# Reshaping a minibinder for a STAS domain

The target was a STAS domain-containing protein, or possibly one domain of it: MAVEIKNSTLKFIDLVTVEDAEAIFNKLLEKKKIKIDMSQCKHIHTAILQLLMVFTPEIIKLPEDKDLKKWIIKE

The starting design was a 74-residue minibinder: GEERISIKEFLEILRKKAEEFKEKVKDDPELAADVDAYLRVVLLVLKNNPGITVPKKNVAIMAELIDKGEFSPP

Predicted complex (target, then binder):
């Protein structure tokens, strides 16, 4: 619901919370490179940010919300 | 930024900081629940033990967020 999985792309939509963490984690473990699309993302829990910091996947589209964008780019 | 540490070391540092923060906020059940949720994800990754490394600078970024109690920032 909050995460849409298409092939090698994880799309974050609206609110991405700890309920999404296991699915995101399992996808990031795949051998192929996984890309993140945050264009429709409004919020993520810090546990999700940690997954991004651990796996450092390519973020192909940044969130439109300026506060969230600053938070993501701060890494 | 090219210096890296093991995922285990990375997560152990952050787990310890989150546990410390949780003790300080045990009387705030909503915030304590957010910390618990964060810790469950830490344990998920540690149990899997994927054997990867993490940029060392990312420890400081995450540690700052934990120290400030920013488990669900804007």
């Amino acid at each position: 619901m909050a995460v849409e999985i298409k092939n090698s792309t994880l799309k974050f939509i609206d609110l991405v919370t700890v309920e999404d963490a296991e699915a995101i984690f399992n996808k990031l473990l795949e051998k192929k490179k996984i890309k993140i699309d945050m264009s429709q993302c409004k919020h993520i829990h810090t546990a999700i940010l940690q997954l991004l910091m651990v796996f450092t996947p390519e973020i192909i589209k940044l969130p439109e919300d300026k506060d969230l964008k600053k938070w993501i780019i701060k890494e | 930024g090219e210096e890296r540490i093991s995922i285990k070391e990375f997560l152990e540092i952050l787990r310890k900081k989150a546990e410390e923060f949780k003790e300080k906020v045990k009387d705030d059940p909503e915030l304590a629940a957010d910390v618990d949720a964060y810790l469950r994800v830490v344990l998920l990754v540690l149990k899997n033990n994927p054997g990867i490394t993490v940029p060392k600078k990312n420890v400081a970024i995450m540690a700052e967020l934990i120290d400030k109690g920013e488990f669900s920032p804007p």

The site was largely helical. The target offered nonpolar side chains, including F25, L51, M53, V54 and W71, alongside a polar Q50 and a stretch from H43 to T46 where a loop entered a helix. The binder met it mainly with three helices, a strand and its tail.

All structures and binding outcomes here were computed, with each candidate judged on its modelled interface and nothing measured. A script chose the replacements, always applying them to the best design so far.

## M62->F

Binder M62, in helix 3, rested against target L49, Q50 and M53. Replacing it with phenylalanine was predicted to be harmful. The ring kept those partners and reached target T46, but binder L11, P55 and N58 lost packing contacts. A rigid ring may have fitted less comfortably than flexible methionine.

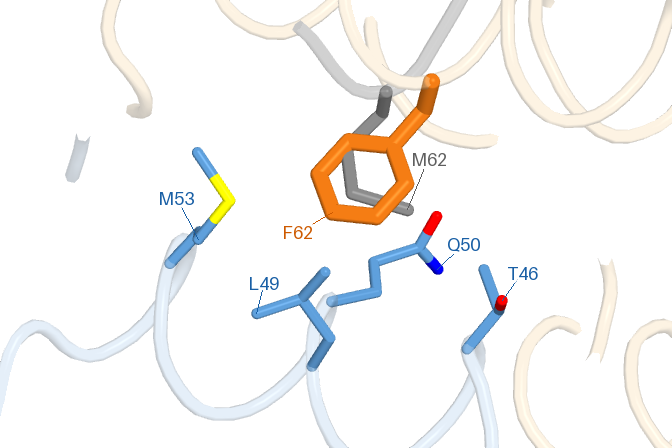
M62->F near target T46, L49, Q50 and M53, with the old side chain gray, the new one orange and target residues blue. In every panel, a dashed line is a polar contact in that particular model; only those that persist from model to model count as bonds in the text.

## V54->A and I61->F

Binder V54, on strand 2, touched the target's own V54, while I61 in helix 3 met target M53. The candidate was predicted to bind about as well as the start. Both contacts survived and F61 reached target K74, suggesting some tolerance of size at these positions. Neither replacement was kept.

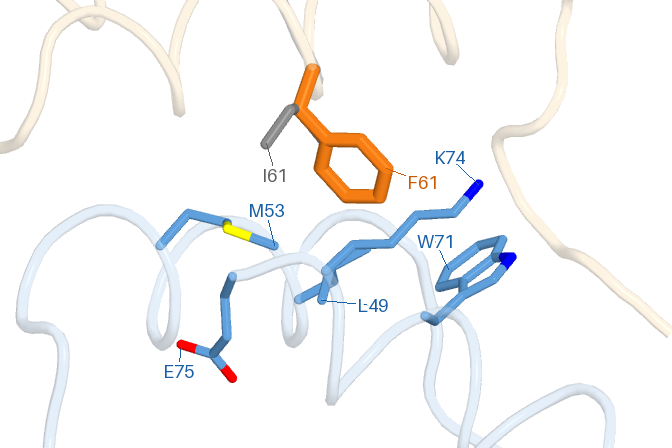
I61->F beside target M53, W71 and K74.

## N58->Y and S72->Q

In helix 3, binder N58 hydrogen-bonded to the backbone of target M53; in the tail, S72 bonded to target H43. The replacements were predicted to be harmless, but were not retained. Both bonds disappeared, although Y58 still lay against M53, so neither bond seemed essential.

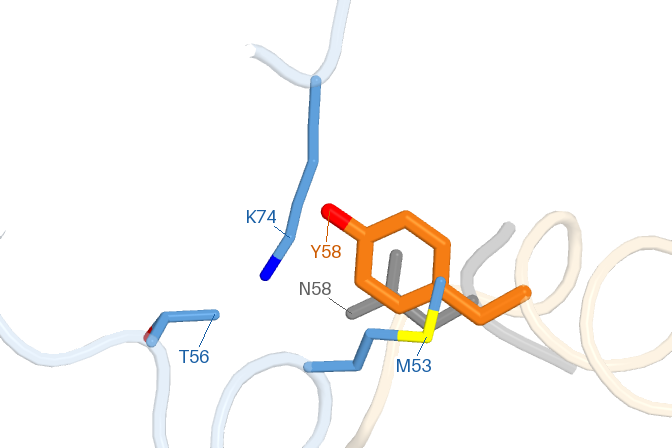
N58->Y with target M53, T56 and K74.

## V41->D and M62->H

Binder V41, in helix 2, nestled among target V18, A21, A47 and L51, and M62 contacted target L49, Q50 and M53. This pair was predicted to destabilize the complex severely, and no reliable binding arrangement emerged. Burying aspartate's charge among nonpolar groups was a plausible cause, though histidine may have contributed.

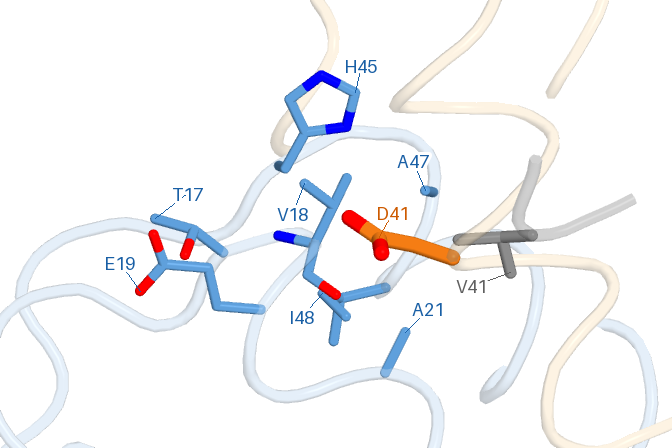
V41->D laid onto the earlier design's pose, near target V18, A21 and A47.

## F10->S and Y38->S

Binder F10, in helix 1, touched target Q50 and V54. Y38, in helix 2, lay against target T46, A47 and Q50, hydrogen-bonding to the last. With two serines, the candidate was predicted to bind far worse and could not be placed with confidence. Removing both rings probably left too much empty space.

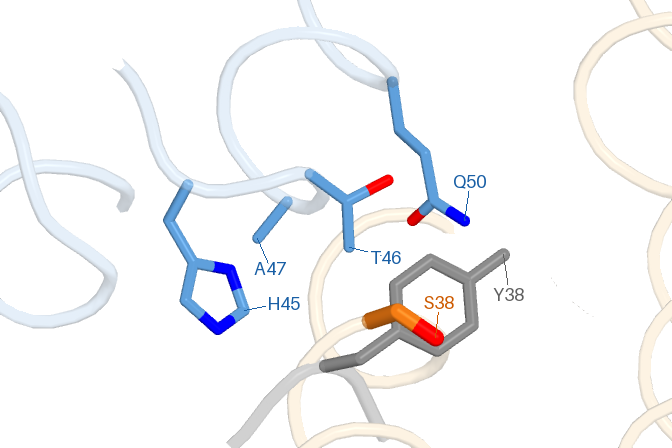
Y38->S alongside target H45, T46, A47 and Q50.

## P55->S and N58->S

Binder P55, on strand 2, met target T56, while N58 touched and hydrogen-bonded to target M53. Predicted binding worsened. S58 stayed against M53 without the bond, and S55 only grazed target E75. Since losing that bond had been tolerated earlier, proline's packing or rigidity may have mattered more.

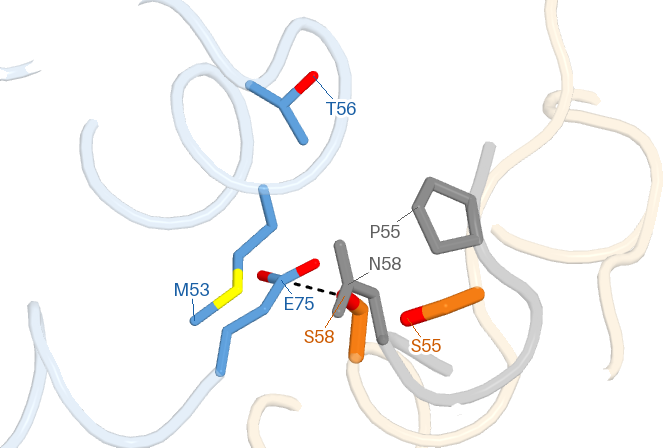
P55->S and N58->S near target M53, T56 and E75.

## L14->T

Binder L14, in helix 1, only just reached target Q50. Threonine was predicted to be harmless here. It formed a hydrogen bond to Q50, perhaps merely repaying the cost of drawing polar groups out of water. The start remained the best design so far.

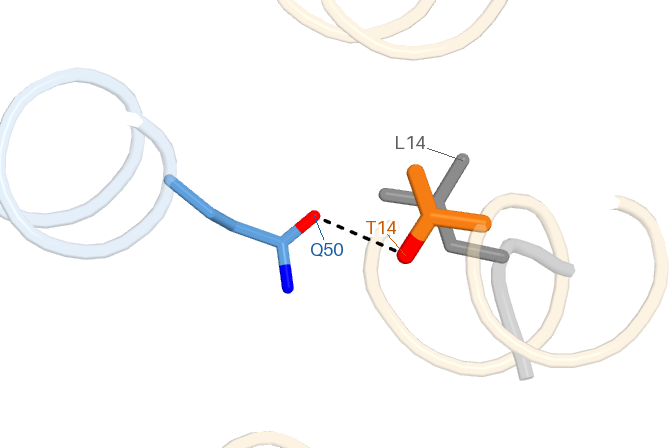
L14->T next to target Q50.

## I61->L

Binder I61 leaned on target M53 from helix 3. Leucine left predicted binding about the same and was not kept. It touched target K74 instead, and binder P73 lost its backbone bond to target H43. The exact shape at position 61 again appeared unimportant.

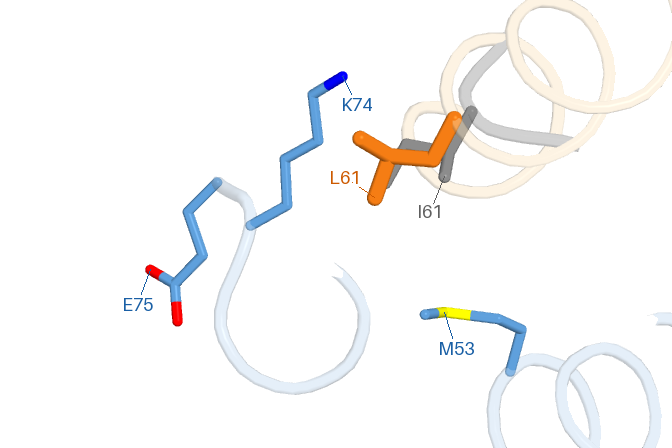
I61->L with target M53, K74 and E75.

## Y38->N and M62->Q

Binder Y38 covered target T46 and A47, M62 covered target L49 and M53, and both touched target Q50. The two amides were predicted to be very harmful, leaving the binder's position uncertain. Their capacity for hydrogen bonding apparently could not replace the lost nonpolar surface, though their separate effects were unknown.

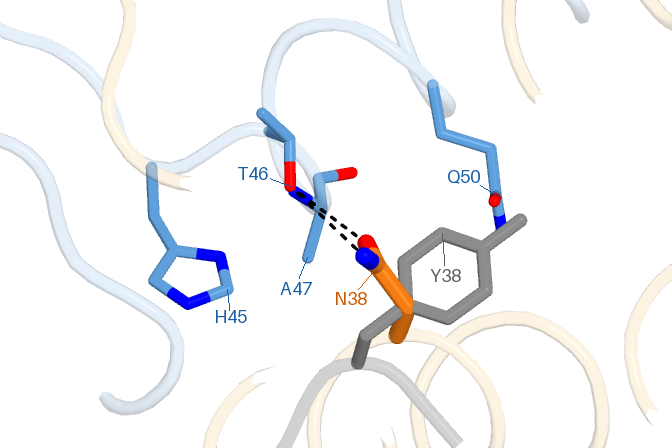
Y38->N beside target H45, T46, A47 and Q50.

## V42->T

Binder V42, in helix 2, made only glancing contact with target Q50. Threonine was predicted to stabilize the complex, and this candidate became the best design so far. T42 hydrogen-bonded to Q50, while binder I52 gained contact with target V54, and binder I61 and E64 with target W71. Exchanging a methyl for a hydroxyl may have relieved a mismatch beside the polar glutamine.

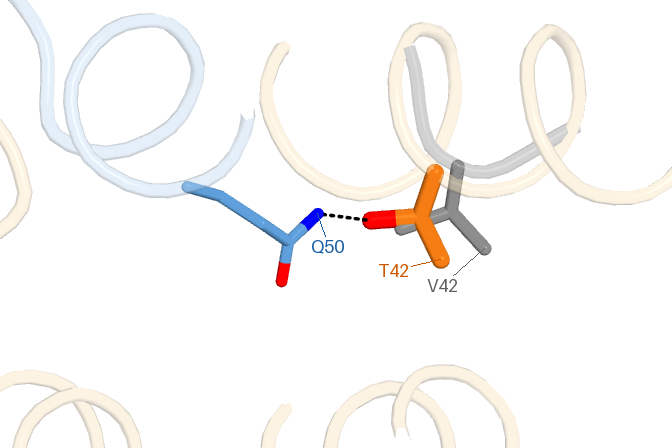
V42->T next to target Q50.

## F10->K and L14->T

In the T42 design, binder F10 rested on target V54 and L14 brushed target Q50. Together, these helix 1 replacements were predicted to destabilize the complex. K10 scarcely reached Q50, and T14 had no lasting target partner. L14->T had been harmless in the starting design, so exchanging a ring for a charge was the likelier problem.

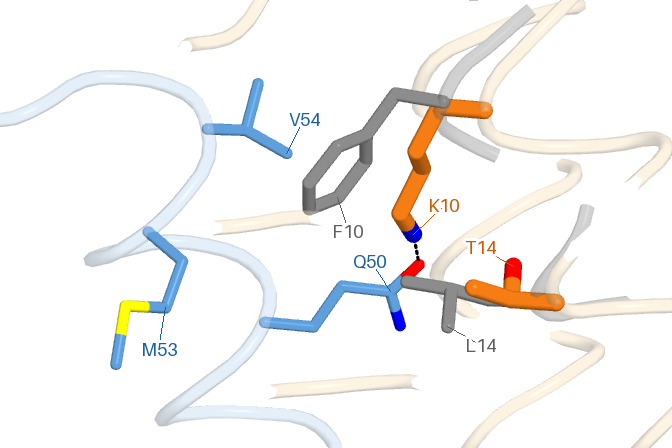
F10->K and L14->T near target Q50, M53 and V54.

## T42->G

Binder T42 hydrogen-bonded to target Q50. With glycine there, the candidate was predicted to bind about equally well, and T42 stayed. The side-chain bond vanished, but the backbone of binder Y38 gained one to Q50. Threonine's earlier benefit may therefore have owed something to simply removing valine.

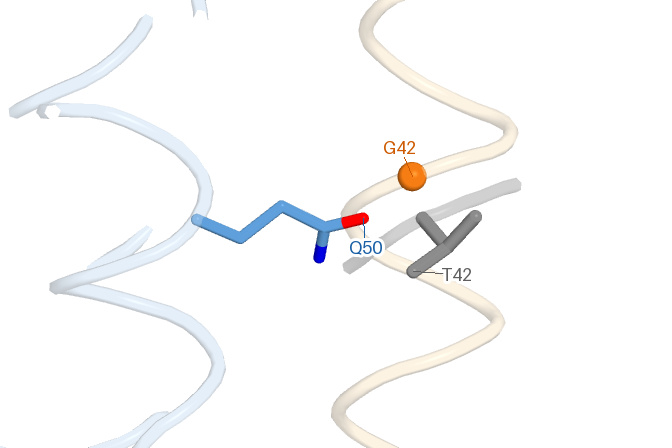
T42->G beside target Q50.

## N48->Y and K57->R

Binder N48, in helix 2, touched target F25, and K57, in helix 3, touched target E75. The pair was predicted to be harmless, though it was not carried forward. Y48 extended to target L29, but binder P50 lost that contact and R57 hardly met E75. Gains and losses may have cancelled.

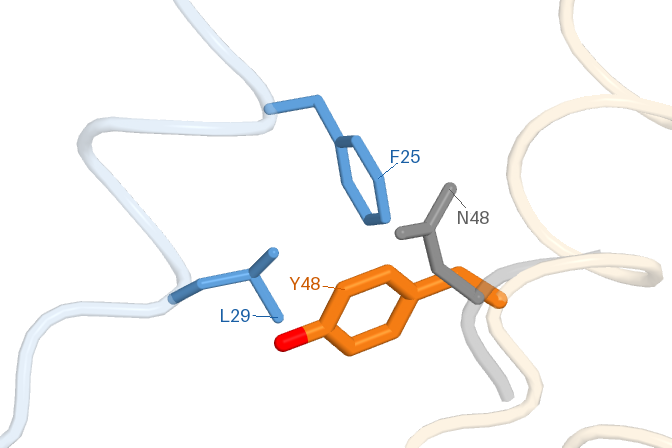
N48->Y with target F25 and L29.

## F10->L and I52->V

Binder F10 and the loop residue I52 both pressed on target V54, with I52 also meeting target F55. Much worse binding was predicted for this candidate. L10 had no consistent target contact, V52 only skimmed V54, and binder F71 lost its backbone bond to target T46. Shrinking both side chains probably left this patch underfilled, even though they stayed nonpolar.

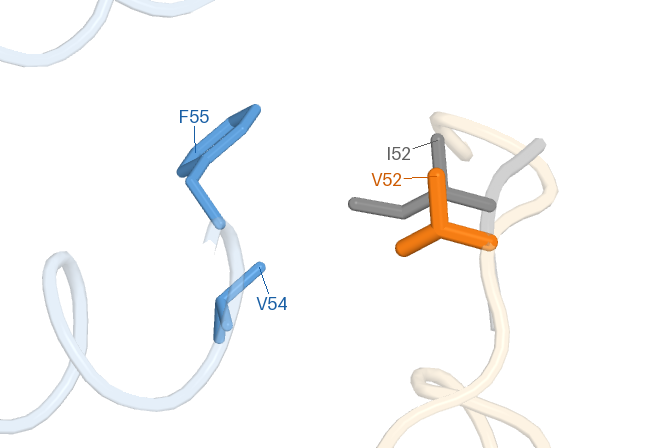
I52->V near target V54 and F55.

## V45->I and P74->Q

Binder V45, in helix 2, contacted target F25, and the terminal P74 bonded through its backbone to target H43. These replacements were predicted to be helpful, and both joined T42 in the best design so far.

I45 kept F25 and added target Q50 and L51, while Q74 lay against H43 without the bond. Binder Y38 now bonded to Q50 through its backbone instead of its side chain. Isoleucine's extra carbon plausibly filled spare room, but neither replacement was tried alone.

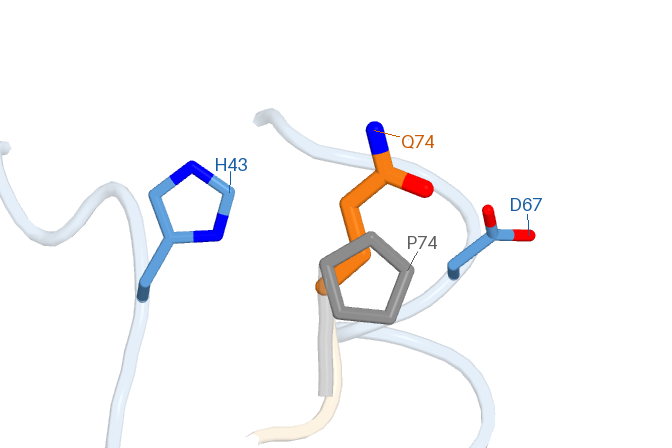
P74->Q with target H43 and D67.

## L11->T and I45->F

Binder L11, in helix 1, touched target Q50, while I45 met target F25, Q50 and L51. The pair was predicted to destabilize the complex greatly. F45 added target V54 and F55, yet T11 lost steady contact and binder Y38 lost its backbone bond to Q50. The ring may have crowded the interface, or leucine's support may have been missed.

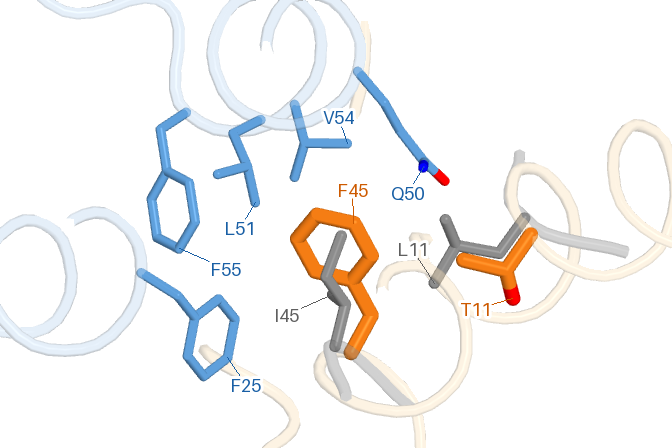
L11->T and I45->F among target F25, Q50, L51, V54 and F55.

## Y38->F and T42->G

Binder Y38 sat against target T46, A47 and Q50, and T42 hydrogen-bonded to that same glutamine. Removing both hydroxyls from helix 2 was predicted to be harmful. F38 kept its backbone bond to Q50 but lost A47, and G42 made little contact. Glycine's earlier neutrality pointed toward position 38 as the cause.

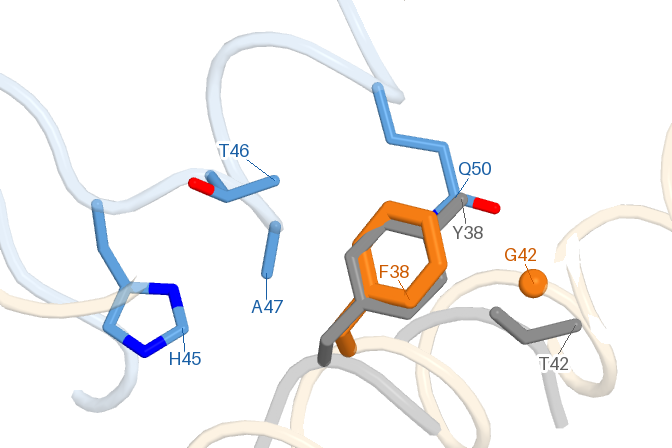
Y38->F and T42->G near target H45, T46, A47 and Q50.

## Y38->F

This candidate changed only binder Y38, the neighbor of target T46, A47 and Q50. It was predicted to bind worse. The ring again lost A47, and binder I45 lost target Q50. Tyrosine's hydroxyl seemed to matter, but the contacts did not clearly explain why, since the backbone bond to Q50 survived.

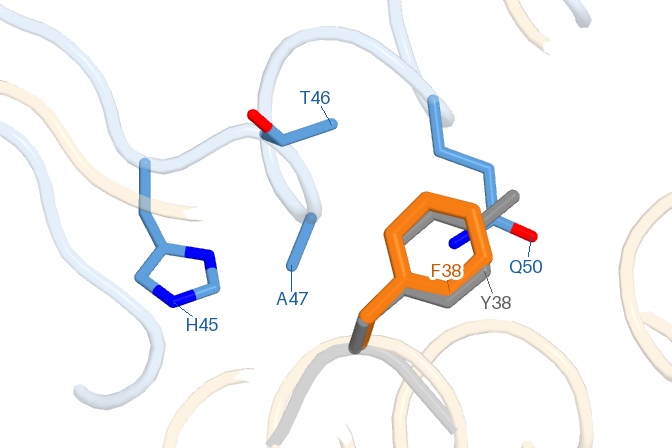
Y38->F alongside target H45, T46, A47 and Q50.

## I7->V and S72->G

Binder I7, in helix 1, contacted target V54, while S72 now lay only loosely against target I44, H45 and T46. The candidate was predicted to bind better, and both replacements were kept.

V7 still touched target V54. G72 formed a backbone-to-backbone hydrogen bond with target T46, binder Q74 did likewise with target I44, and binder D34 bonded to target H45. Glycine's flexibility may have let the tail settle along the target, although a contribution from V7 could not be excluded.

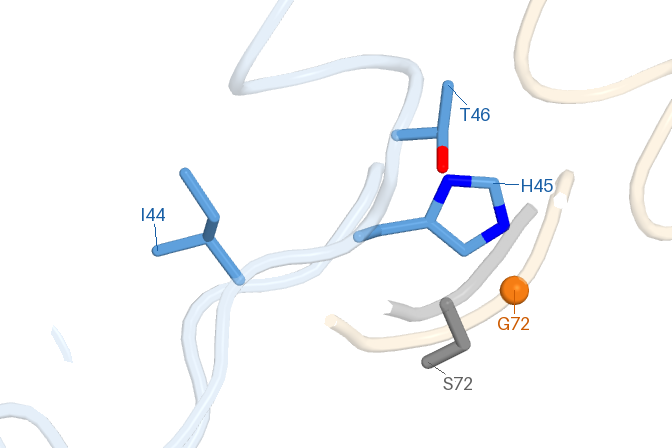
S72->G beside target I44, H45 and T46.

## What this target wanted from a binder

The best design overall carried I7->V, V42->T, V45->I, S72->G and P74->Q. It had a confidently modelled interface and was predicted to bind far better than the start.

Its sequence was: GEERISVKEFLEILRKKAEEFKEKVKDDPELAADVDAYLRVTLLILKNNPGITVPKKNVAIMAELIDKGEFGPQ

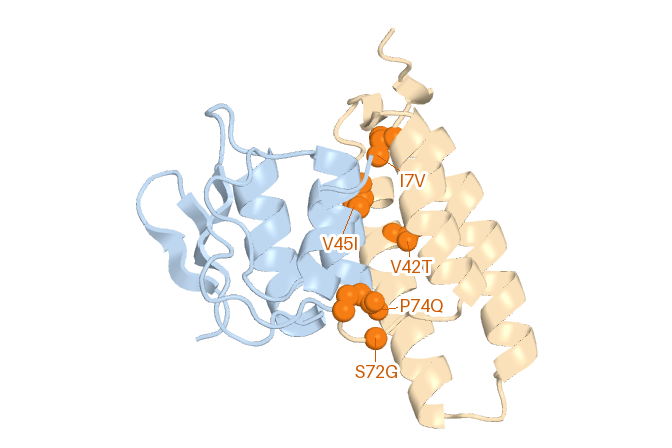
The final complex, with the target pale blue, the binder pale orange and side chains that differ from the start as orange spheres.

The predictions favored closely fitted, mostly nonpolar packing around target Q50. On binder helix 2, that meant tyrosine over phenylalanine at 38, a small nonpolar residue at 41, and isoleucine at 45 against target F25 and L51. Position 42 did better with threonine than valine, and also accepted glycine. Binder F10 and I52 covered target V54, L11 met Q50, P55 met target T56, and a flexible M62 lay against target L49 and M53.

Along target H43 to T46, the favored tail relied mainly on backbone hydrogen bonds and carried G72 and Q74, each introduced alongside another replacement. Binder positions 48, 54, 57 and 61 tolerated the changes tried.

The predictions disfavored a ring at binder position 62 and, in paired replacements, charge at 10 or 41, small polar residues at 38, shrinking 10 and 52 together, and a ring at 45 with threonine at 11. Fit appeared to count for more than added contact, since a new hydrogen bond or a farther-reaching side chain did not reliably improve predicted binding.